# Mutating a minibinder against the chemotaxis protein CheW

Target, CheW from Bacillota: MEASIFTKQFVIFKLDNEEYGIDILRVKEIKEMMSITRIPKAAHYVRGVINLRGEVIPVIDLRKRFNLDEGNEDDNTRIIIVSVDDIVVGLIADYSSEVVEISSNAIEEAPDGAGTVDRNYISGIGKVGERLIILLDVVKLITNPAA

Starting binder, 83 residues: SANEAAFIFLFDSGLDIDDDDTLVAMYAAAKGIDLDEARKILDNLKKNDPEKFKAYKDKLKELEKEGLSGEEAYEAFKEFINQ

Modelled complex:
Amino acid sequence: MEASIFTKQFVIFKLDNEEYGIDILRVKEIKEMMSITRIPKAAHYVRGVINLRGEVIPVIDLRKRFNLDEGNEDDNTRIIIVSVDDIVVGLIADYSSEVVEISSNAIEEAPDGAGTVDRNYISGIGKVGERLIILLDVVKLITNPAA
Amino acid sequence: SANEAAFIFLFDSGLDIDDDDTLVAMYAAAKGIDLDEARKILDNLKKNDPEKFKAYKDKLKELEKEGLSGEEAYEAFKEFINQ
């Protein structure tokens, strides 16, 4: 008949006043902020590395990845541990405490020039009631390091 | 492995090799050990064999200048530090 309708679960996080979603299947865990060993680098958005159960995990500053102003880190700041294949990285977010289901028919293609996030890293815009959630393409986000 | 992937990610993103913390992270990932253990090893090396410590940094600089992929650099650095 028509394309199948299915639901997906997303971990929701915030940067400033905007809500973002990551496919829950890509999320390993969510950590409170912890000591990060800084690595000065050409890619300005790599904050450094953390030690997680004997593994070295790179940490990405999402504000810098998305060219947002530097925010204040507080007790709500989280490191979202995501994985694609063997790649495991942490993403720093202002806040994360929610998982939502979003129906496939409530996901729309991101319009050109919407928001501050490069469209290449957006898989869609999800609608949950009056909330608009920017759905991230984690695969592109973590497999496309800066030149 | 997660450590191999971490090395590759960091190498491909660009590095400041002059920074000791950068060497600690790359060494930890290449050896498959945690950051605290790598720091202890490298602090000891810097004290007791500073030329070898410098050689590790110089090797990473060399690999970056050669334009290797992160995967090629991982294997080369891993071989270098394990000889």

The site combined hydrophobic strand residues of the target, including Val49, Val56 and Pro58, with a loop running through Thr37 to Ala43. Binder helix 1 and Leu35 of helix 3 lay against the strands, while helix 2 and the segment before it met the target's loop.

All structures and binding changes described here were computed, and none was checked by experiment. Each variant was made from the running best and compared with it.

## 1. Asp34→Ser

The interaction between the target and the Asp34→Ser variant was predicted to suffer. In a binder loop, Asp34 had rested against target Asn51 and Gly54, whereas the shorter serine only grazed Asn51. A distant backbone hydrogen bond between binder Ser13 and target Ala43 also disappeared. Either loss may have contributed, and the starting design was retained.

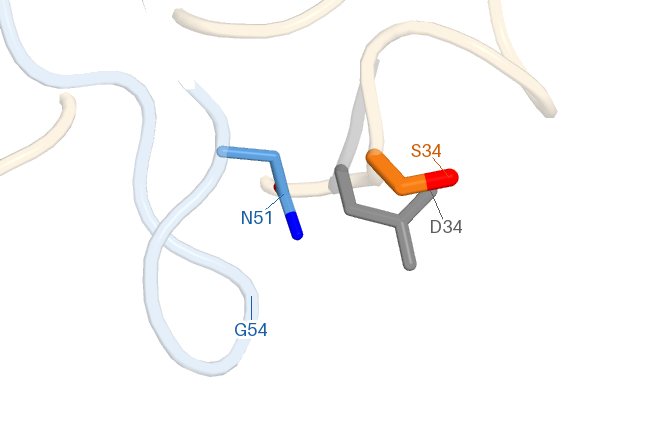
Asp34→Ser near target Asn51 and Gly54, with the old side chain gray, the new one orange and target residues blue. Throughout, dashed lines are the polar contacts of just the one model drawn; a bond that most other predictions lack is treated as absent in the text.

## 2. Ala2→Val

For Ala2→Val, the computed consequence for complex formation was a gain. At the start of binder helix 1, alanine had only brushed target Glu55, Val56, Asp86 and Val88. Valine packed against Glu55 and Val88, probably because its two extra methyl groups bridged a small gap. This variant became the running best.

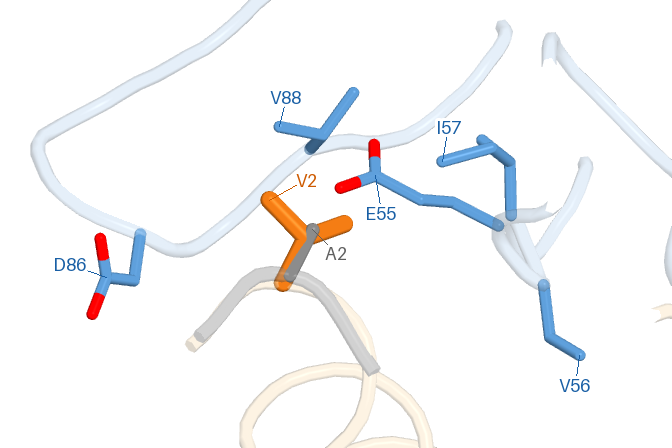
Ala2→Val with target Glu55, Val56, Ile57, Asp86 and Val88.

## 3. Asp21→Asn

As far as predicted binding went, Asp21→Asn was beneficial. This helix 2 position stayed against target Thr37 and added a hydrogen bond to the backbone of target Arg38. Unlike a charged aspartate, asparagine can donate a side-chain hydrogen bond, which may explain the gain. Elsewhere, binder Phe9 reached target Ile142, and binder Asp34 left target Gly54. The mutation was carried forward.

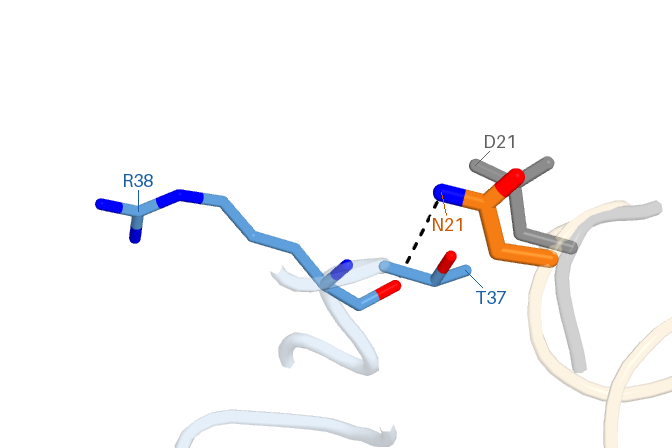
Asp21→Asn beside target Thr37 and Arg38.

## 4. Leu15→Phe

With Leu15→Phe, the modelled interaction was essentially unaffected. Leucine, in the loop after binder helix 1, had skimmed target Lys41, and the larger ring merely skimmed Lys41 and Ala42. Binder Phe9 lost its packing against target Ile142. The running best did not change.

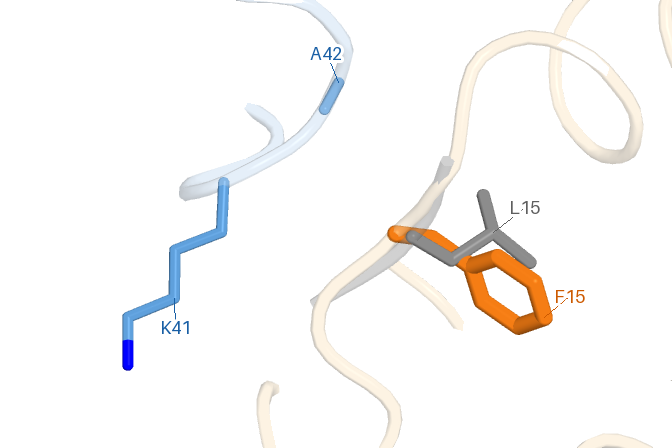
Leu15→Phe beside target Lys41 and Ala42.

## 5. Leu15→Phe/Glu71→Lys

Leu15→Phe/Glu71→Lys made no clear difference to predicted complex formation. The ring again made glancing contact with target Lys41 and Ala42. Position 71, in binder helix 5, had no lasting contact with the target whichever charge it carried. The pair was not kept.

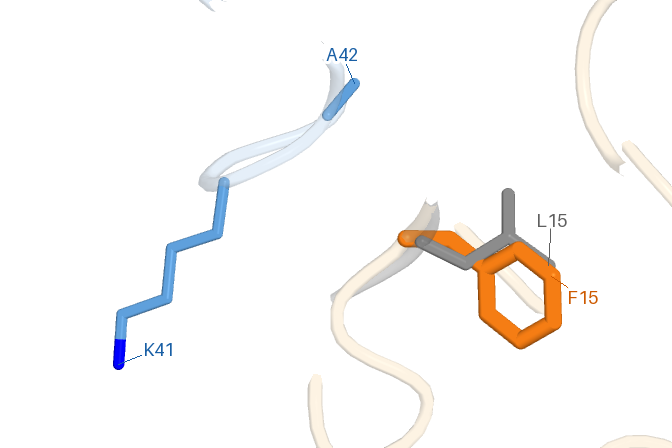
Leu15→Phe in the double variant, with target Lys41 and Ala42.

## 6. Asp12→Asn/Leu15→Phe

In terms of computed binding, Asp12→Asn/Leu15→Phe was neutral. Position 12 in binder helix 1 gave up faint contacts with target Pro145 and Ala146, while Phe15 settled against target Lys41. Binder Asp16 regained packing and a backbone hydrogen bond with target Pro40, both seen in the starting design. Added contacts need not mean improvement, and the running best stood.

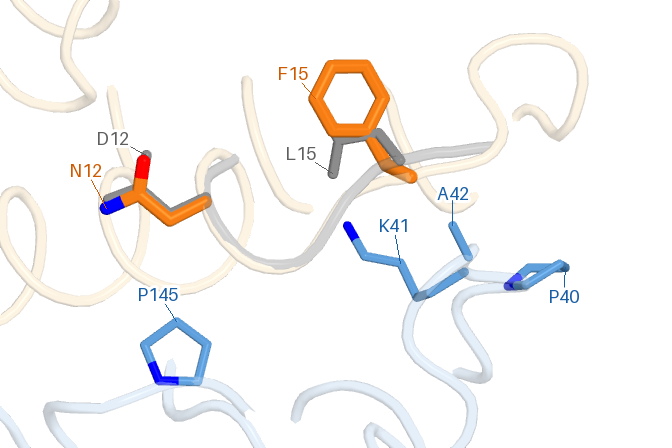
Asp12→Asn/Leu15→Phe with target Pro40, Lys41, Ala42 and Pro145.

## 7. Leu35→His

The interaction between the target and the Leu35→His variant was predicted to suffer badly. From binder helix 3, leucine had nestled among target Val49, Ile50, Asn51 and Val56. Histidine instead lay against target Thr37 and Asn51, suggesting that a flat, polar ring suited this largely aliphatic patch poorly. A new hydrogen bond between binder Asp34 and target Asn51 did not compensate, and leucine stayed.

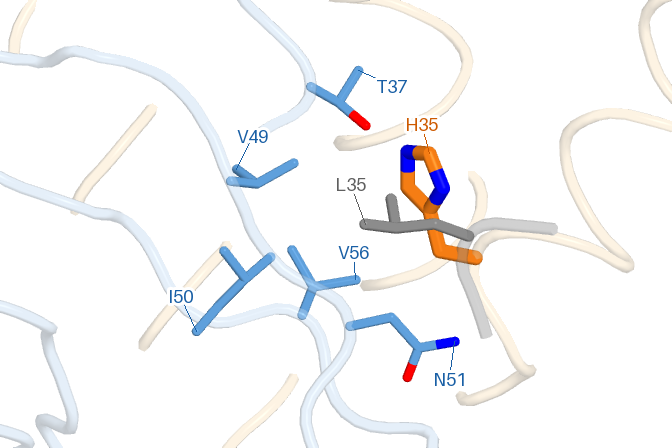
Leu35→His with target Thr37, Val49, Ile50, Asn51 and Val56.

## 8. Ser13→Ala

Ser13→Ala had little consequence for modelled complex formation. This helix 1 residue lost its backbone hydrogen bond with target Ala43, leaving light contacts with target Ala43, Tyr45, Val46 and Pro145. Neither that bond nor the serine hydroxyl appeared essential here. The mutation was not adopted.

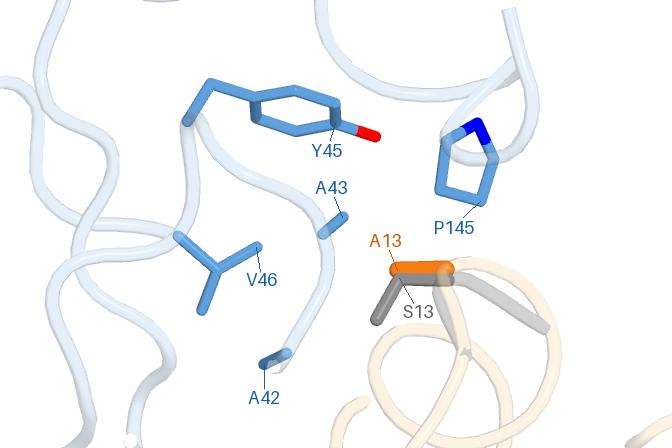
Ser13→Ala with target Ala42, Ala43, Tyr45, Val46 and Pro145.

## 9. Asp12→Asn

As far as predicted binding went, Asp12→Asn alone was neutral. Aspartate had grazed target Pro145 and Ala146, and asparagine grazed only Pro145. The negative charge seemed to matter little at this edge of the interface, and the running best remained.

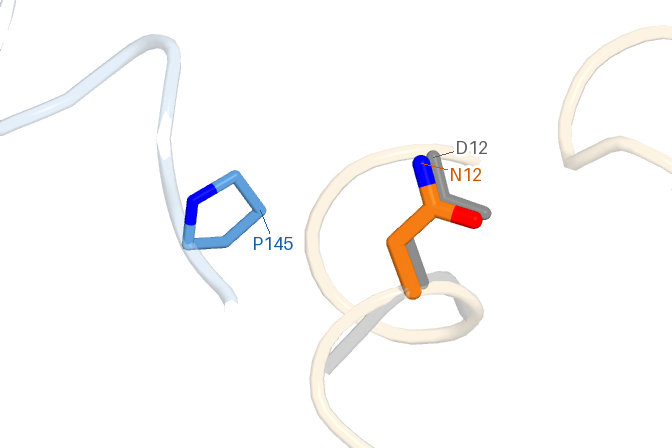
Asp12→Asn near target Pro145.

## 10. Leu35→Tyr

With Leu35→Tyr, the computed interaction suffered severely. Tyrosine packed against target Thr37 and Val49 and made a hydrogen bond through its backbone to target Asn51, but lacked leucine's packing with Ile50 and Val56. Binder Ala6 also came away from target Val56. As with histidine, a polar ring apparently could not reproduce the fit of a branched aliphatic side chain. The variant was discarded.

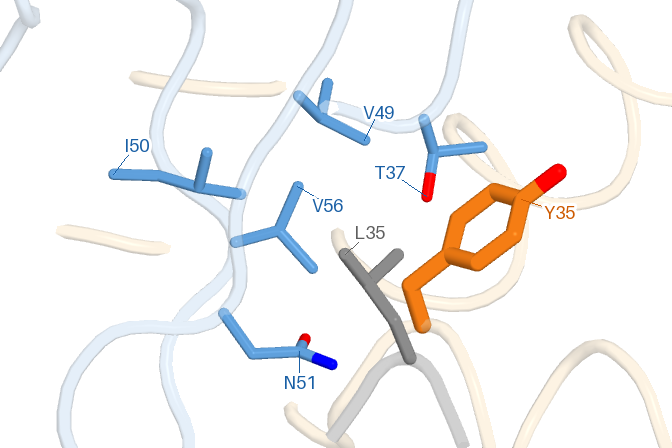
Leu35→Tyr with target Thr37, Val49, Ile50, Asn51 and Val56.

## 11. Glu71→Lys

For Glu71→Lys alone, the predicted effect on complex formation was negligible. Neither side chain engaged the target consistently from binder helix 5, so the charge reversal probably had no partner to act on. Glutamate was retained.

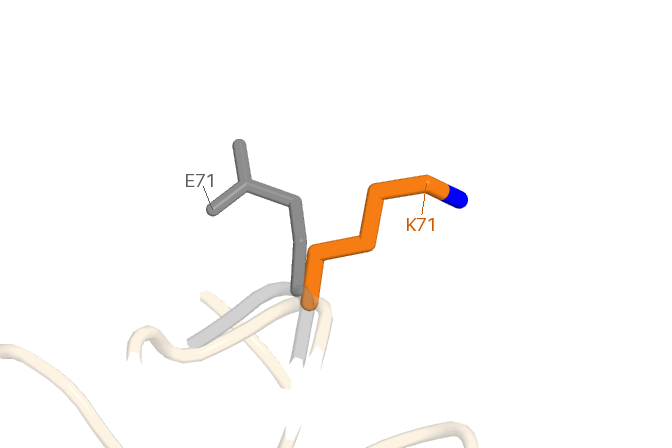
Glu71→Lys, with no target residue close enough to be drawn.

## 12. Leu15→Phe/Ile17→Pro

For modelled binding, Leu15→Phe/Ile17→Pro was beneficial. In the binder loop, Phe15 lightly touched target Ile39, Pro40, Lys41 and Ala42, while position 17 had no persistent target contact before or after. Between them, Asp16 recovered its packing and backbone hydrogen bond with target Pro40. Binder Asp34 also returned to target Gly54. In exchange, binder Asn3 and Asn21 lost their hydrogen bonds to the backbones of target Val56 and Arg38, respectively, and binder Phe9 left target Ile142.

These contacts do not fully explain the gain, since Asp16 had recovered in variant 6 without benefit. Proline restricts the backbone and may have steadied the loop, but it was never tried alone and might have depended on Phe15. Both mutations entered the running best.

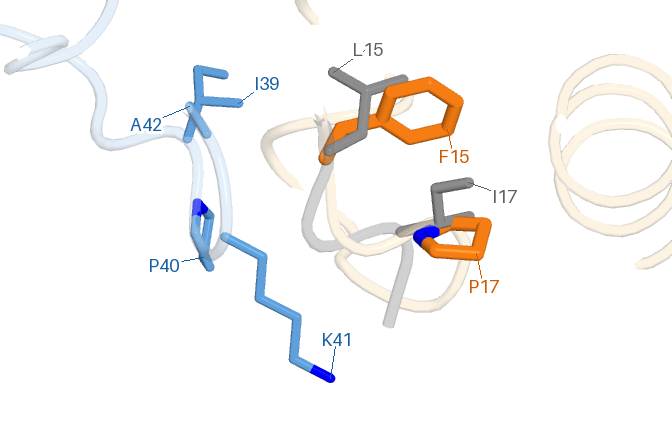
Leu15→Phe/Ile17→Pro with target Ile39, Pro40, Lys41 and Ala42.

## 13. Asp12→Asn/Ser13→Ala

The target's interaction with the Asp12→Asn/Ser13→Ala variant was predicted to be about the same. Asn12 brushed target Pro145 and Ala146, and this time Ala13 preserved the hydrogen bond with target Ala43. A bond between two backbones can survive a change of side chain. Neither mutation was kept.

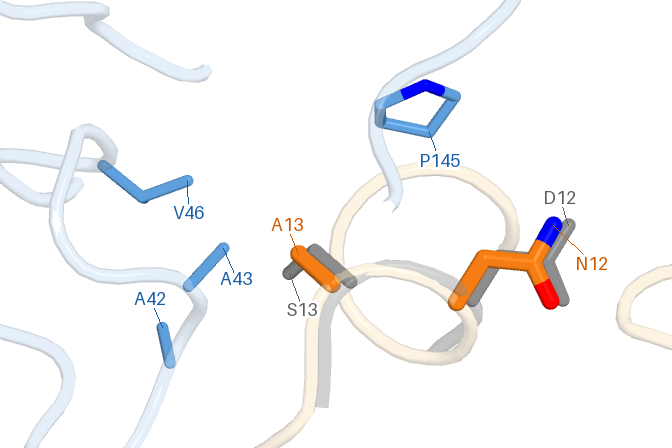
Asp12→Asn/Ser13→Ala with target Ala42, Ala43, Val46 and Pro145.

## 14. Asp34→Ser/Glu71→Lys

Asp34→Ser/Glu71→Lys made no appreciable difference to computed complex formation. Serine lost the packing against target Asn51 but held on to Gly54, and binder position 71 still found no stable partner on the target. The running best was unchanged.

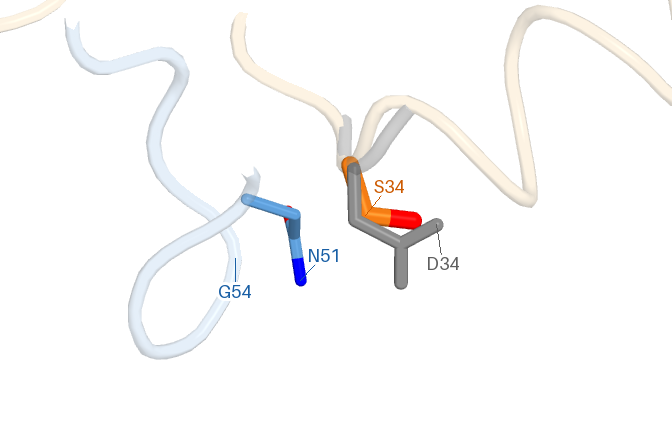
Asp34→Ser in the double variant, with target Asn51 and Gly54.

## 15. Asp12→Asn/Asp34→Ser

As far as expected binding went, Asp12→Asn/Asp34→Ser was neutral. Binder position 12 traded a faint contact with target Pro145 for one with Ala146, and Ser34 again rested on target Gly54 alone. The pair was set aside.

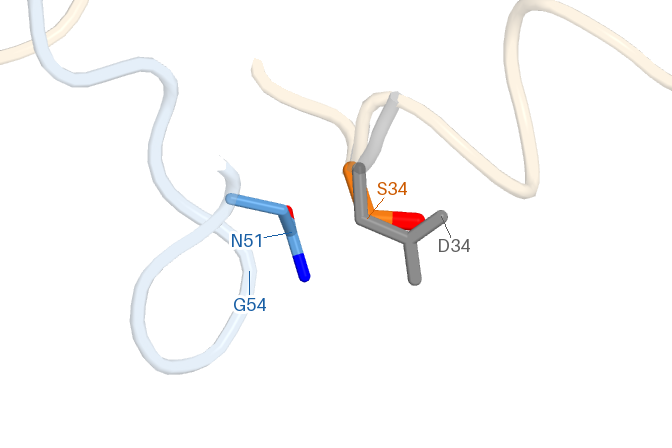
The Asp34→Ser mutation of this pair, beside target Asn51 and Gly54.

## 16. Asp34→Ser

With Asp34→Ser alone, the modelled interaction was largely unaffected, although the same mutation had hurt the starting design. Here serine kept its packing against target Gly54, and no contact was lost elsewhere, which may account for the difference. A mutation's effect can depend on the sequence around it. Aspartate stayed.

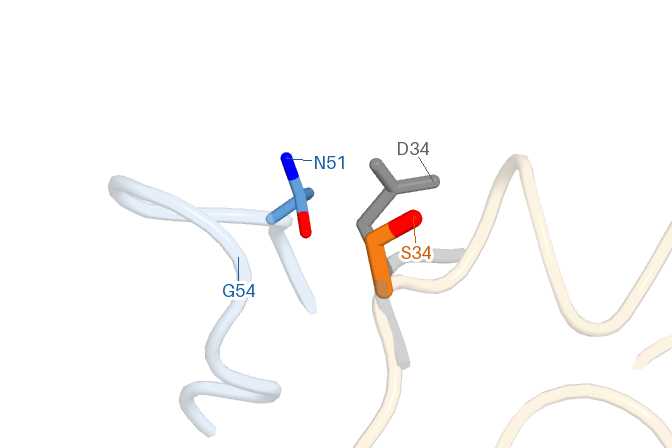
Asp34→Ser beside target Asn51 and Gly54.

## 17. Lys54→Arg

Lys54→Arg had no evident consequence for predicted complex formation. The swap preserved a positive charge in binder helix 4, where neither residue made sustained contact with the target. It was not carried forward.

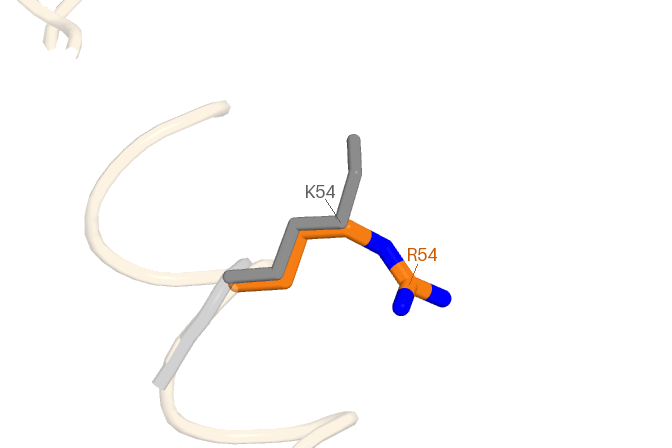
Lys54→Arg, with no target residue near enough to be shown.

## 18. Ala5→Val

In terms of computed binding, Ala5→Val was detrimental. Both side chains packed from binder helix 1 against target Asp86 and Ile87. Binder Asn3 regained its hydrogen bond to the backbone of target Val56, but binder Phe9 lost its packing with target Val89. Unlike position 2, this position was already in close contact, so extra bulk may have nudged the helix. Alanine was retained.

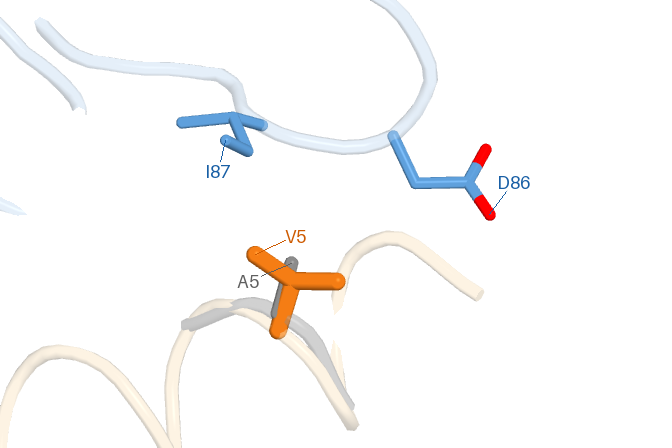
Ala5→Val beside target Asp86 and Ile87.

## The final design

The overall best was variant 12, carrying Ala2→Val/Leu15→Phe/Ile17→Pro/Asp21→Asn. It was predicted to bind far better than the starting design, and its interface was modelled with confidence.

Final sequence: SVNEAAFIFLFDSGFDPDDDNTLVAMYAAAKGIDLDEARKILDNLKKNDPEKFKAYKDKLKELEKEGLSGEEAYEAFKEFINQ

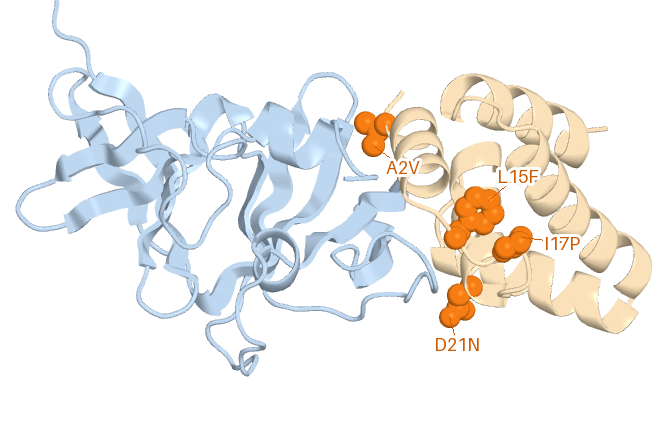
The whole final complex, with the target pale blue, the binder pale orange and side chains that differ from the start as orange spheres.

## What this target wants from a binder

The predictions favored well-fitted hydrophobic side chains over the target's strands. The clearest case was binder Leu35, set against target Val49, Ile50, Asn51 and Val56. In helix 1, they favored valine at position 2, reaching target Glu55 and Val88, and the smaller alanine at position 5, against target Asp86 and Ile87. Binder Phe9 covered target Pro58, Ile60, Val89 and Pro145, and binder Leu10 met target Val49 and Pro58, although neither position was varied.

Along the target's loop, the predictions favored asparagine over aspartate at binder position 21, beside target Thr37, though its added hydrogen bond did not persist. They also favored binder Phe15 and Pro17 together, flanking the Asp16 whose backbone bonded to that of target Pro40.

The substitutions tried at binder positions 12, 13, 54 and 71 made little predicted difference. Aspartate was the safer choice at 34, where serine was harmful or neutral depending on the background. The predictions argued against valine at position 5 and, most strongly, against the polar rings of histidine and tyrosine at position 35.